# Reading a Binder Interface: Mutations on a Designed Minibinder for a UspA Domain

## The two proteins

The target is a bacterial UspA domain-containing protein, a member of the universal stress protein family. The binder is a designed minibinder of 87 residues.

Target sequence: MKILVGYDGSKVAEEAVKLAQKHGHAFKAEIYILTSLMQSPTLKKEDIDKAESKLEKLRTAFKIDDIPCETQASVNFQSPGEHLVYYAKDNNIDEIIIGVRRRSKVGKMVFGSTAQYVILEAPCPVLAVK

Starting binder sequence: MRRRIRFRLSEEDEELLEELEEEVEEMKEYLKKNKNVFVIIVSKDEKKKLLSDKEKLKEFFESVFEFFKKYNEGEGKRVTVLTIFLL

Co-folded model of the target and the binder:
């Protein structure tokens, strides 16, 4: 079983990682953690280095817990949601776990653009954790 | 077509459910075109129970995965999406 986690370093992304850890134990799953950075004029090497550093800490934590884990920080022209969906198709991912948070301007919850795209386009079940 | 499975909900979970339903409704016209949409909502209390019991966790998600596989194999032309919200 292959589980993909979308990770942007947010608090809800940490909840997604915790859920992946429990699924890794329960299903003896392989964990793939992806940080997608959209190519833009404002993207700096420091942003990439920070993403890689956080991913390495996560990879180490899963290794200590004897759960197979691969991590990737990628820069591309696709949005993070598009990248997660294509990665899931290309790697035969069985489950995507993402963090979602309440964001509302007029008392309504609005999905972020990444979560919205993944929920609508994923080729497999999506777990949205808060 | 959208499906929702509800467990016993706290007052906080009911508010979150209403917000989630509004979010899904706002996307409704976009979703209706060519997709089957399934939504499962797991309350905060049920999430805690699932995450504390590996056998219940496996049983729940295995049944969801079997449902997803069965439905996709049976639909032919429509793409199926399934989301589980863990409150």
């Amino acid at each position: 079983m292959k589980i993909l986690v979308g990770y942007d370093g947010s608090k809800v992304a940490e909840e997604a990682v915790k859920l992946a850890q429990k699924h890794g134990h329960a299903f003896k799953a392989e964990i793939y953690i992806l940080t997608s950075l959209m190519q833009s004029p404002t993207l700096k090497k420091e942003d990439i280095d920070k993403a890689e550093s956080k991913l390495e800490k996560l990879r180490t934590a899963f290794k200590i817990d004897d759960i197979p884990c691969e991590t990737q920080a990628s820069v591309n022209f696709q949005s993070p949601g598009e990248h997660l969906v294509y990665y899931a198709k290309d790697n035969n991912i069985d489950e995507i776990i993402i963090g979602v948070r309440r964001r509302s301007k007029v008392g309504k919850m609005v999905f972020g653009s990444t979560a919205q795209y993944v929920i609508l386009e994923a080729p497999c079940p999506v777990l949205a954790v808060k | 077509m959208r499906r929702r499975i509800r467990f016993r909900l706290s007052e906080e979970d009911e508010e979150l459910l209403e917000e989630l339903e509004e979010e899904v409704e706002e996307m409704k016209e976009y979703l209706k075109k060519n997709k089957n949409v399934f939504v499962i909502i797991v309350s905060k209390d049920e999430k805690k129970k699932l995450l504390s019991d590996k056998e219940k966790l496996k049983e729940f998600f295995e049944s969801v995965f079997e449902f997803f596989k069965k439905y996709n194999e049976g639909e032919g032309k429509r793409v199926t999406v399934l989301t589980i919200f863990l409150l």

Structures and binding changes alike are computed, not measured: a model predicts each interface and scores it.

## The site

The target offers a largely greasy surface. Leu19, Ala26 and Phe27 on one helix, Ile119 and Leu120 on another, and Met109 and Phe111 in a loop supply most of it. An exposed strand edge runs through Val126, Leu127 and Ala128. Charged residues surround this surface: Arg102, Lys108 and Lys130 are positive, while Asp94, Glu95 and Glu121 are negative.

In the starting model, binder helix 1 lies over Met109, Phe111 and Leu120. Helix 3 places Leu57, Phe61, Phe65 and Phe68 between target residues His23 and Pro125. Binder strand 2 pairs with the target's exposed strand through backbone hydrogen bonds.

## Trial 1: p.Lys35Leu and p.Leu86Phe

The interaction made by the p.Lys35Leu, p.Leu86Phe variant is predicted to lose a great deal of strength against the best design so far, which stays unchanged. Binder Lys35, in a loop, hydrogen-bonds to the backbone of target Leu120 and forms a salt bridge with Glu121. Leu86, near the binder's end, packs against Leu19 and pairs through its backbone with Ala128 and Lys130. The variant's pose is too uncertain to show new contacts. Leucine cannot replace lysine's charge, which may contribute to the loss.

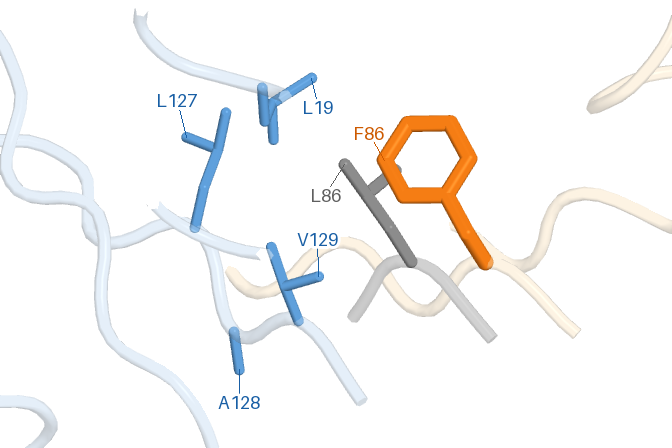
Close-up of p.Leu86Phe with target residues Leu19, Leu127, Ala128 and Val129; the old side chain is gray, the new one orange and the target blue. The close-ups each come from a single predicted structure, whose polar contacts are dashed; the text counts only contacts that most of the models share.

## Trial 2: p.Leu20Tyr and p.Phe68Ser

In silico, the affinity of the p.Leu20Tyr, p.Phe68Ser variant declines sharply relative to the best design so far, so neither mutation is kept. Leu20 on helix 1 packs on target Met109 and Phe111; Phe68 on helix 3 covers Cys124 and Pro125. No reliable placement emerges for the replacements. Serine is small and polar, so it probably covers this greasy patch poorly, though the two mutations cannot be separated.

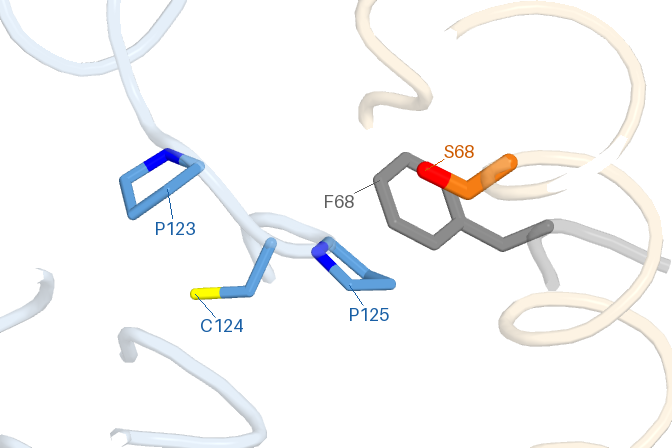
Close-up of p.Phe68Ser with target residues Pro123, Cys124 and Pro125.

## Trial 3: p.Glu19Arg, p.Glu62Ser and p.Leu87Asn

One would expect the p.Glu19Arg, p.Glu62Ser, p.Leu87Asn variant to bind the target more tightly than the best design so far, and all three mutations carry forward. Glu19 on helix 1 gives up a salt bridge with target Arg102, and Arg19 merely grazes Val106 and Gly107. On helix 3, Glu62 packs on Phe27, whereas Ser62 has only slight contact there. At the binder's end, Asn87 gains a side-chain hydrogen bond to the backbone of Lys130, where Leu87 had little contact. That polar bond may help, but the gain belongs to the set.

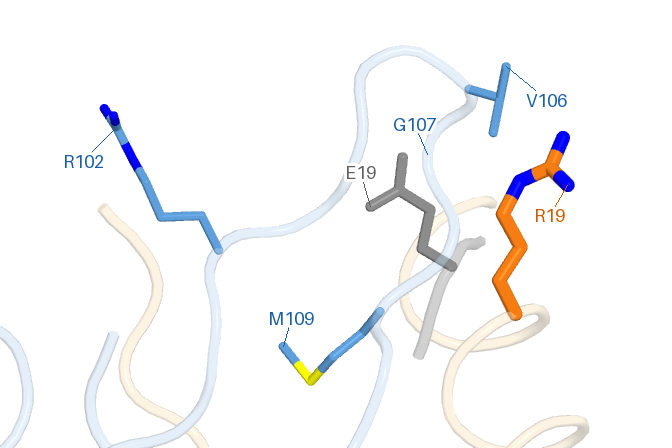
Close-up of p.Glu19Arg with target residues Arg102, Val106, Gly107 and Met109.

## Trial 4: p.Leu16Glu

In the p.Leu16Glu variant, the interaction with the target is predicted to be strengthened, and Glu16 joins the best design so far. Leu16, near the start of helix 1, has only marginal contact with target Gly107. Glu16 forms a salt bridge with Lys130. Opposite charges attract, which probably accounts for the gain, since this mutation is tested alone.

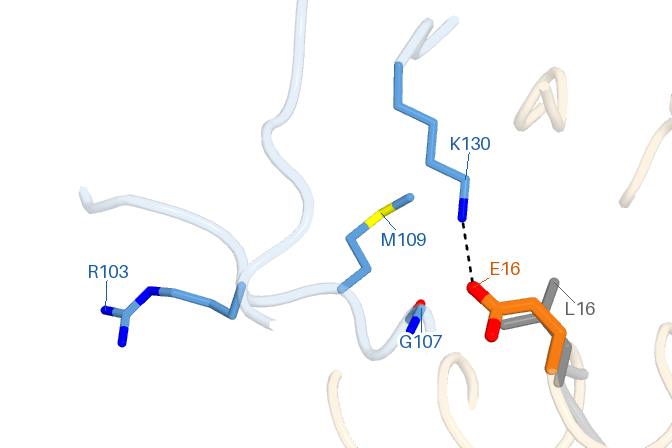
Close-up of p.Leu16Glu with target residues Arg103, Gly107, Met109 and Lys130.

## Trial 5: p.Phe65Leu, p.Thr80Phe and p.Thr83Lys

Assessed p.Phe65Leu, p.Thr80Phe and p.Thr83Lys together; the binder is predicted to underperform the best design so far by a wide margin, and the set is dropped. Phe65 on helix 3 packs on target Met1, Phe27, Glu95 and Pro125. On strand 2, Thr80 hydrogen-bonds to the backbone of Ile119, and Thr83 pairs with Val126 and Ala128 while touching Leu127. The variant has no trustworthy pose. Lysine's charge may sit badly beside Leu127, but no single mutation can be blamed.

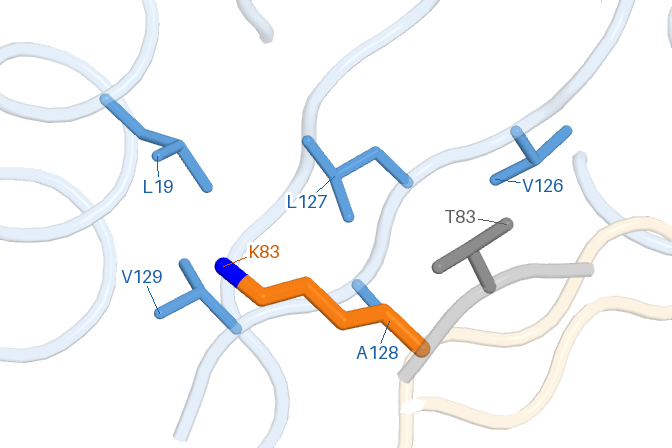
Close-up of p.Thr83Lys, laid onto the earlier design's pose, with target residues Leu19, Val126, Leu127, Ala128 and Val129.

## Trial 6: p.Leu82Met

Following p.Leu82Met, the modelled binder–target complex shows impaired binding, and Leu82 stays. This strand 2 residue packs on target Ile119 and Val126. Met82 still reaches Ile119 and adds Phe111, but loses Val126. Both side chains are nonpolar, so polarity does not explain the drop; the lost Val126 contact may matter.

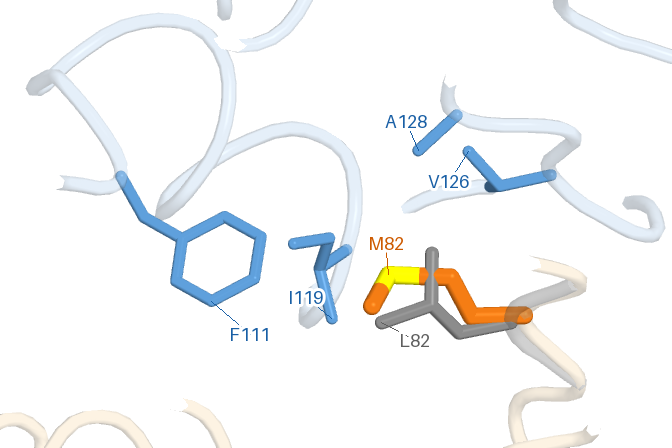
Close-up of p.Leu82Met with target residues Phe111, Ile119, Val126 and Ala128.

## Trial 7: p.Lys54Arg and p.Phe65Leu

The interaction made by the p.Lys54Arg, p.Phe65Leu variant is predicted to lose strength against the best design so far, which is retained. On helix 3, Arg54 keeps Lys54's contact with target Ala26 and adds His25. Leu65, however, holds only Pro125, where Phe65 also meets Met1, Phe27 and Glu95. The smaller, non-aromatic side chain probably covers less of this pocket, although the pairing leaves the cause open.

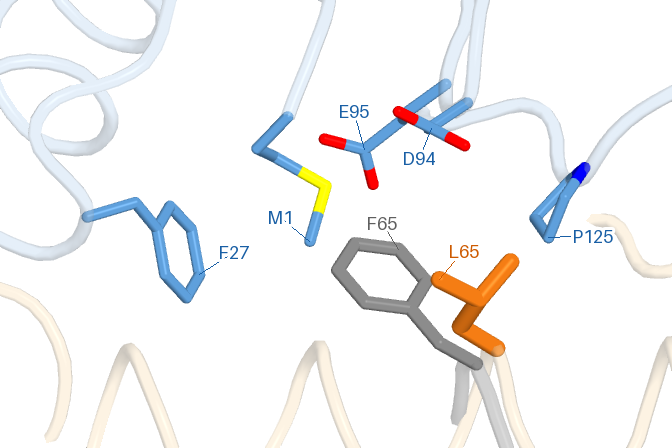
Close-up of p.Phe65Leu with target residues Met1, Phe27, Asp94, Glu95 and Pro125.

## Trial 8: p.Glu16Tyr and p.Thr83Trp

In silico, the affinity of the p.Glu16Tyr, p.Thr83Trp variant declines greatly relative to the best design so far, and both positions keep their earlier residues. Tyr16 replaces Glu16's salt bridge with a hydrogen bond to target Lys130 and also packs on Arg102. Trp83 keeps the backbone pairing with Val126 and Ala128 and packs on Val126 as well as Leu127. These local contacts do not explain so large a drop.

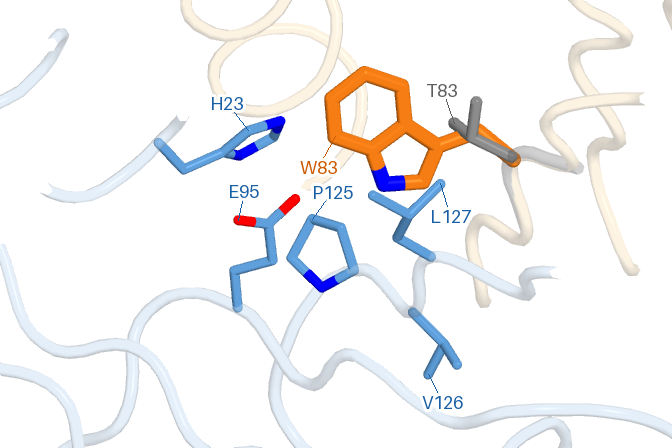
Close-up of p.Thr83Trp with target residues His23, Glu95, Pro125, Val126 and Leu127.

## Trial 9: p.Glu23Gln and p.Leu57Phe

One would expect the p.Glu23Gln, p.Leu57Phe variant to bind the target more tightly than the best design so far, and both mutations carry forward. Gln23 on helix 1 keeps Glu23's hydrogen bond to the backbone of target Met109 but loses packing on Lys108 and Met109. On helix 3, Leu57 packs on Lys22 and His23; Phe57 touches these and also Ala26 and Phe27. The larger aromatic ring plausibly covers more greasy surface, though the mutations are not tested separately.

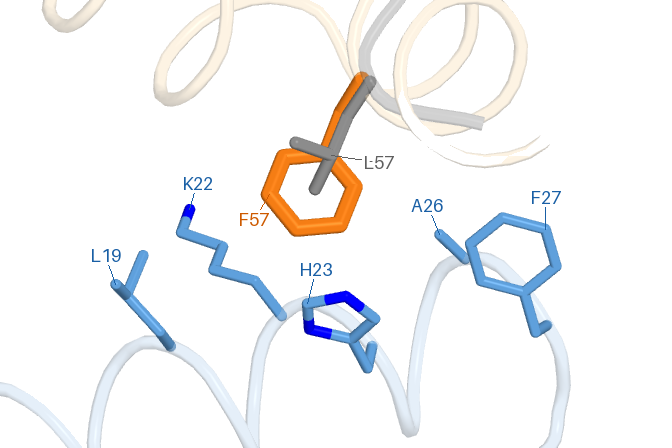
Close-up of p.Leu57Phe with target residues Leu19, Lys22, His23, Ala26 and Phe27.

## Trial 10: p.Phe65Tyr

In the p.Phe65Tyr variant, the interaction with the target is predicted to be weakened, so Phe65 remains. This helix 3 residue packs on target Met1, Phe27 and Glu95. Tyr65 loses all three and only brushes Asp94. The added hydroxyl makes the ring more polar, which may suit this partly greasy pocket less well.

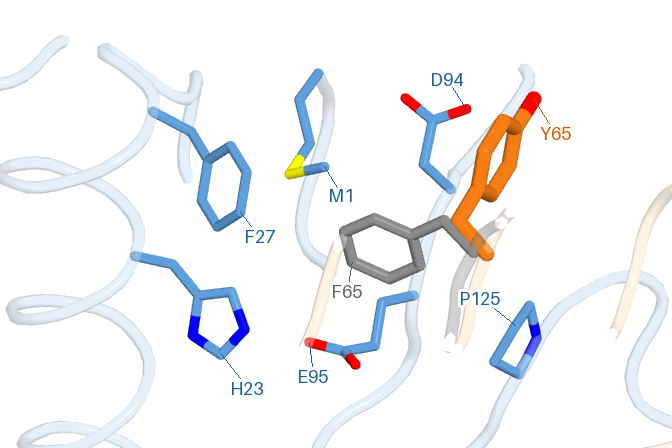
Close-up of p.Phe65Tyr with target residues Met1, His23, Phe27, Asp94, Glu95 and Pro125.

## Trial 11: p.Ile41Val and p.Phe65Tyr

Assessed p.Ile41Val with p.Phe65Tyr; the binder is predicted to underperform the best design so far, and neither mutation is adopted. Position 41, on strand 1, has no steady target contact with either residue. Tyr65 hydrogen-bonds to target Asp94 and packs on it, but again gives up Met1, Phe27 and Glu95. One polar bond apparently does not repay that lost packing.

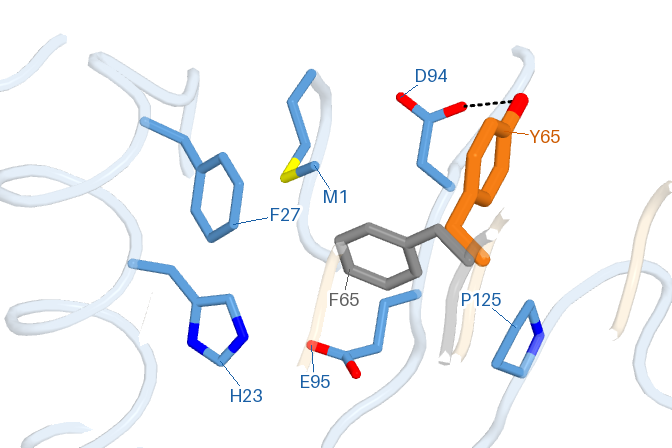
Close-up of p.Phe65Tyr, from the variant with p.Ile41Val, with target residues Met1, His23, Phe27, Asp94, Glu95 and Pro125.

## Trial 12: p.Asn72Arg and p.Ile84Val

Following p.Asn72Arg and p.Ile84Val, the modelled binder–target complex shows improved binding, and both mutations enter the best design so far. Asn72, on helix 3, has no steady target contact; Arg72 hydrogen-bonds to the backbone of target Pro123. On strand 2, Val84 keeps Ile84's packing on Met109. The longer, polar arginine may supply the useful new contact, but the pair is not separated.

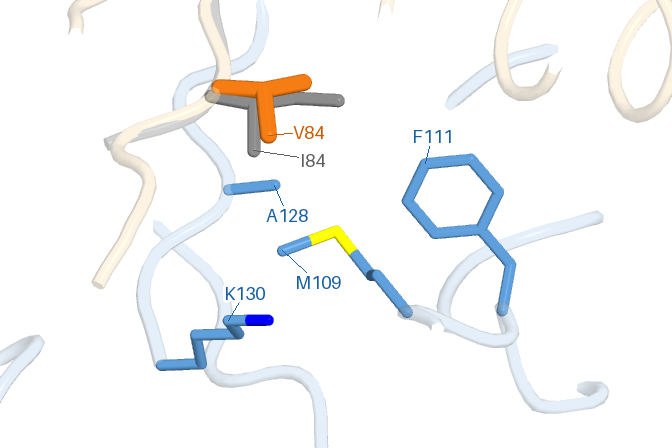
Close-up of p.Ile84Val with target residues Met109, Phe111, Ala128 and Lys130.

## Trial 13: p.Arg19Asp and p.Phe65Tyr

The interaction made by the p.Arg19Asp, p.Phe65Tyr variant is predicted to keep roughly the strength of the best design so far, which stays in place. Arg19 packs on target Lys108; Asp19 has only faint contact with Lys108 and Met109. Here Tyr65 retains Met1, Phe27 and Glu95, and hydrogen-bonds to His23 and Glu95. Keeping the aromatic packing may be why this tyrosine costs little.

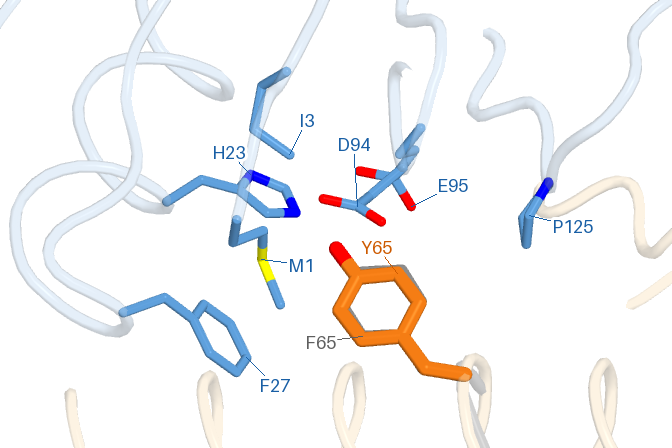
Close-up of p.Phe65Tyr, from the variant with p.Arg19Asp, with target residues Met1, Ile3, His23, Phe27, Asp94, Glu95 and Pro125.

## Trial 14: p.Leu51Arg and p.Leu82Arg

In silico, the affinity of the p.Leu51Arg, p.Leu82Arg variant falls far below that of the best design so far, and both leucines stay. Leu51 on helix 2 packs on target Lys22 and bonds to it through its backbone. Leu82 on strand 2 packs on Phe111, Ile119 and Val126. The variant's pose is unreliable. Positive charge is likely to be unwelcome beside Lys22 or among the greasy residues around Leu82.

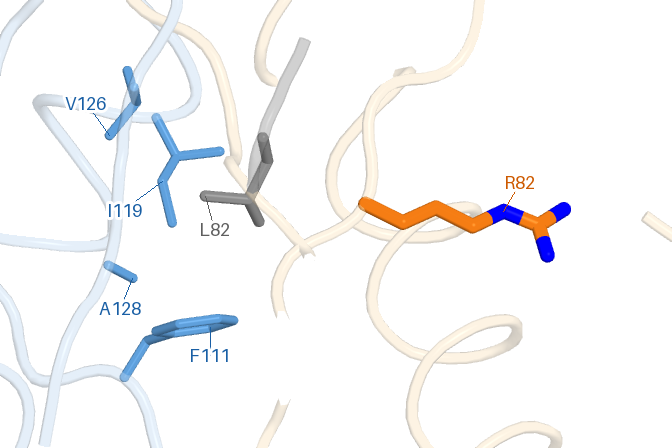
Close-up of p.Leu82Arg, laid onto the earlier design's pose, with target residues Phe111, Ile119, Val126 and Ala128.

## Trial 15: p.Phe57Glu

One would expect the p.Phe57Glu variant to bind the target much more weakly than the best design so far, so Phe57 is kept. Glu57 still touches target Lys22, His23 and Ala26, and even gains a hydrogen bond to His23. The contact list alone therefore does not account for the loss. Replacing a greasy aromatic ring with a charged side chain is a plausible cause.

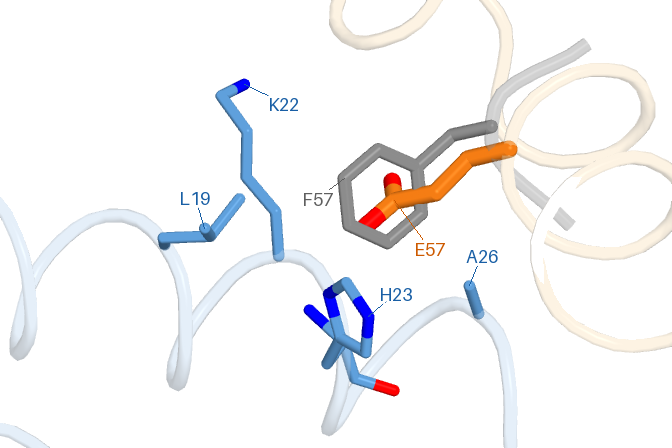
Close-up of p.Phe57Glu with target residues Leu19, Lys22, His23 and Ala26.

## Trial 16: p.Leu31Lys, p.Phe65Tyr and p.Phe85Leu

In the p.Leu31Lys, p.Phe65Tyr, p.Phe85Leu variant, the predicted interaction with the target is more or less preserved, and the best design so far stands. Lys31 on helix 1 still packs on target Leu120. Tyr65 exchanges its packing for a hydrogen bond to Asp94. On strand 2, Leu85 keeps Phe85's contacts with Leu19 and Leu127 and its backbone pairing with Ala128. Leucine is also nonpolar, which may explain why position 85 tolerates it here.

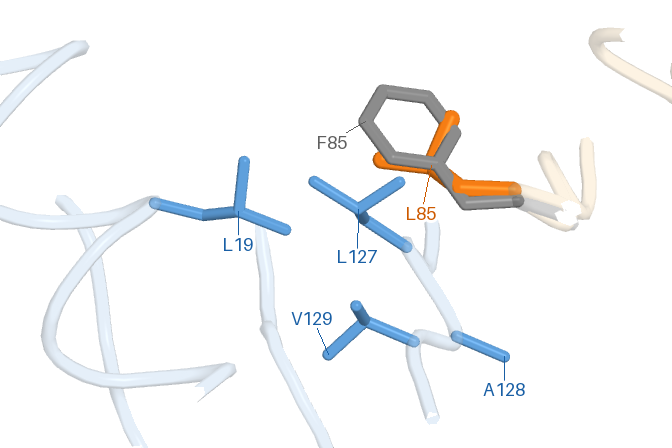
Close-up of p.Phe85Leu with target residues Leu19, Leu127, Ala128 and Val129.

## Trial 17: p.Lys28Ser, p.Leu51Tyr and p.Phe85Val

Assessed p.Lys28Ser, p.Leu51Tyr and p.Phe85Val; the binder is predicted to underperform the best design so far by a wide margin, and none is kept. Ser28 on helix 1 nearly loses Lys28's packing on target Leu120, as expected of a smaller side chain. Tyr51 trades Leu51's backbone bond to Lys22 for a hydrogen bond to His23. Val85 keeps Phe85's packing and adds a backbone bond to Lys130. The contacts do not show which mutation does the damage.

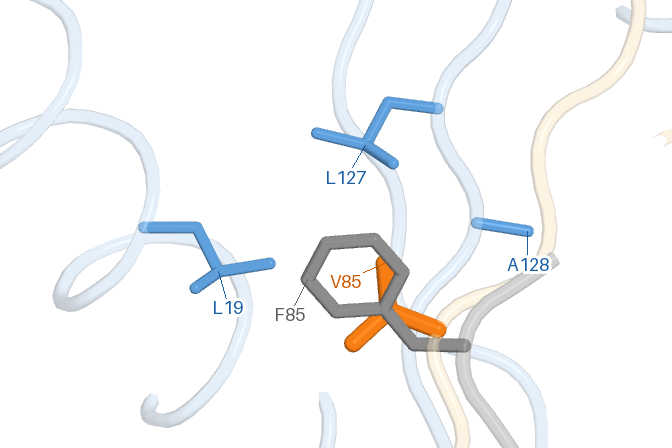
Close-up of p.Phe85Val with target residues Leu19, Leu127 and Ala128.

## The final design

The overall best is the design reached in trial 12. It combines p.Leu16Glu, p.Glu19Arg, p.Glu23Gln, p.Leu57Phe, p.Glu62Ser, p.Asn72Arg, p.Ile84Val and p.Leu87Asn, and is predicted to bind far better than the start. Whether it binds in reality is unknown.

Final binder sequence: MRRRIRFRLSEEDEEELERLEEQVEEMKEYLKKNKNVFVIIVSKDEKKKLLSDKEKFKEFFSSVFEFFKKYREGEGKRVTVLTVFLN

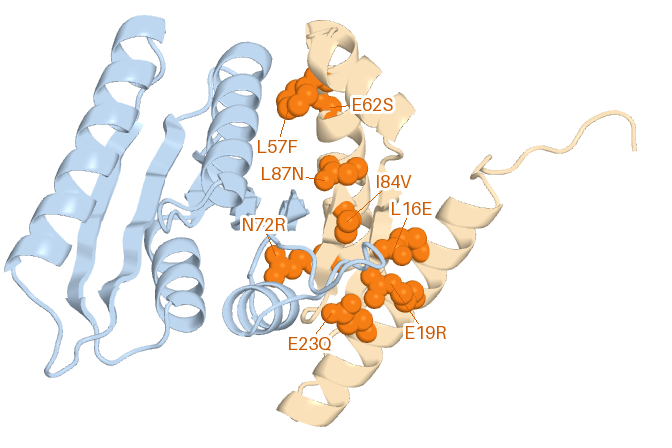
The whole final complex, with the target pale blue, the binder pale orange and the side chains that differ from the start shown as orange spheres.

## What this target wants from a binder

The predictions favor a greasy core with polar contacts at its rim. On helix 3, position 57 favors phenylalanine: glutamate alone is costly there, even with its contacts kept. Position 65 also favors phenylalanine. Tyrosine alone weakens predicted binding, yet two combinations containing it hold level, so it is a risk and not a prohibition. Leucine appears there only in weaker combinations. Phe61 and Phe68 add further aromatic cover.

On strand 2, backbone pairing with target Val126 and Ala128 anchors the complex. Position 82 favors leucine over methionine, and arginine appears there only in a much weaker pair. Threonine is the safest choice at 83, since lysine and tryptophan both occur in much weaker sets. At 85, phenylalanine is the safe choice; leucine is tolerated in one combination, while valine appears in a poor one.

On helix 1, Leu20 and Met27 cover the greasy loop and helix of the target, and Glu16 suits positively charged Lys130. Position 19 seems permissive. Arg72 and Asn87 offer side-chain bonds to the target's backbone, though their separate value is untested. Leu51 is best left alone.

What to avoid, then, is charge placed in the greasy core, loss of aromatic cover, and the assumption that a new hydrogen bond makes up for lost packing.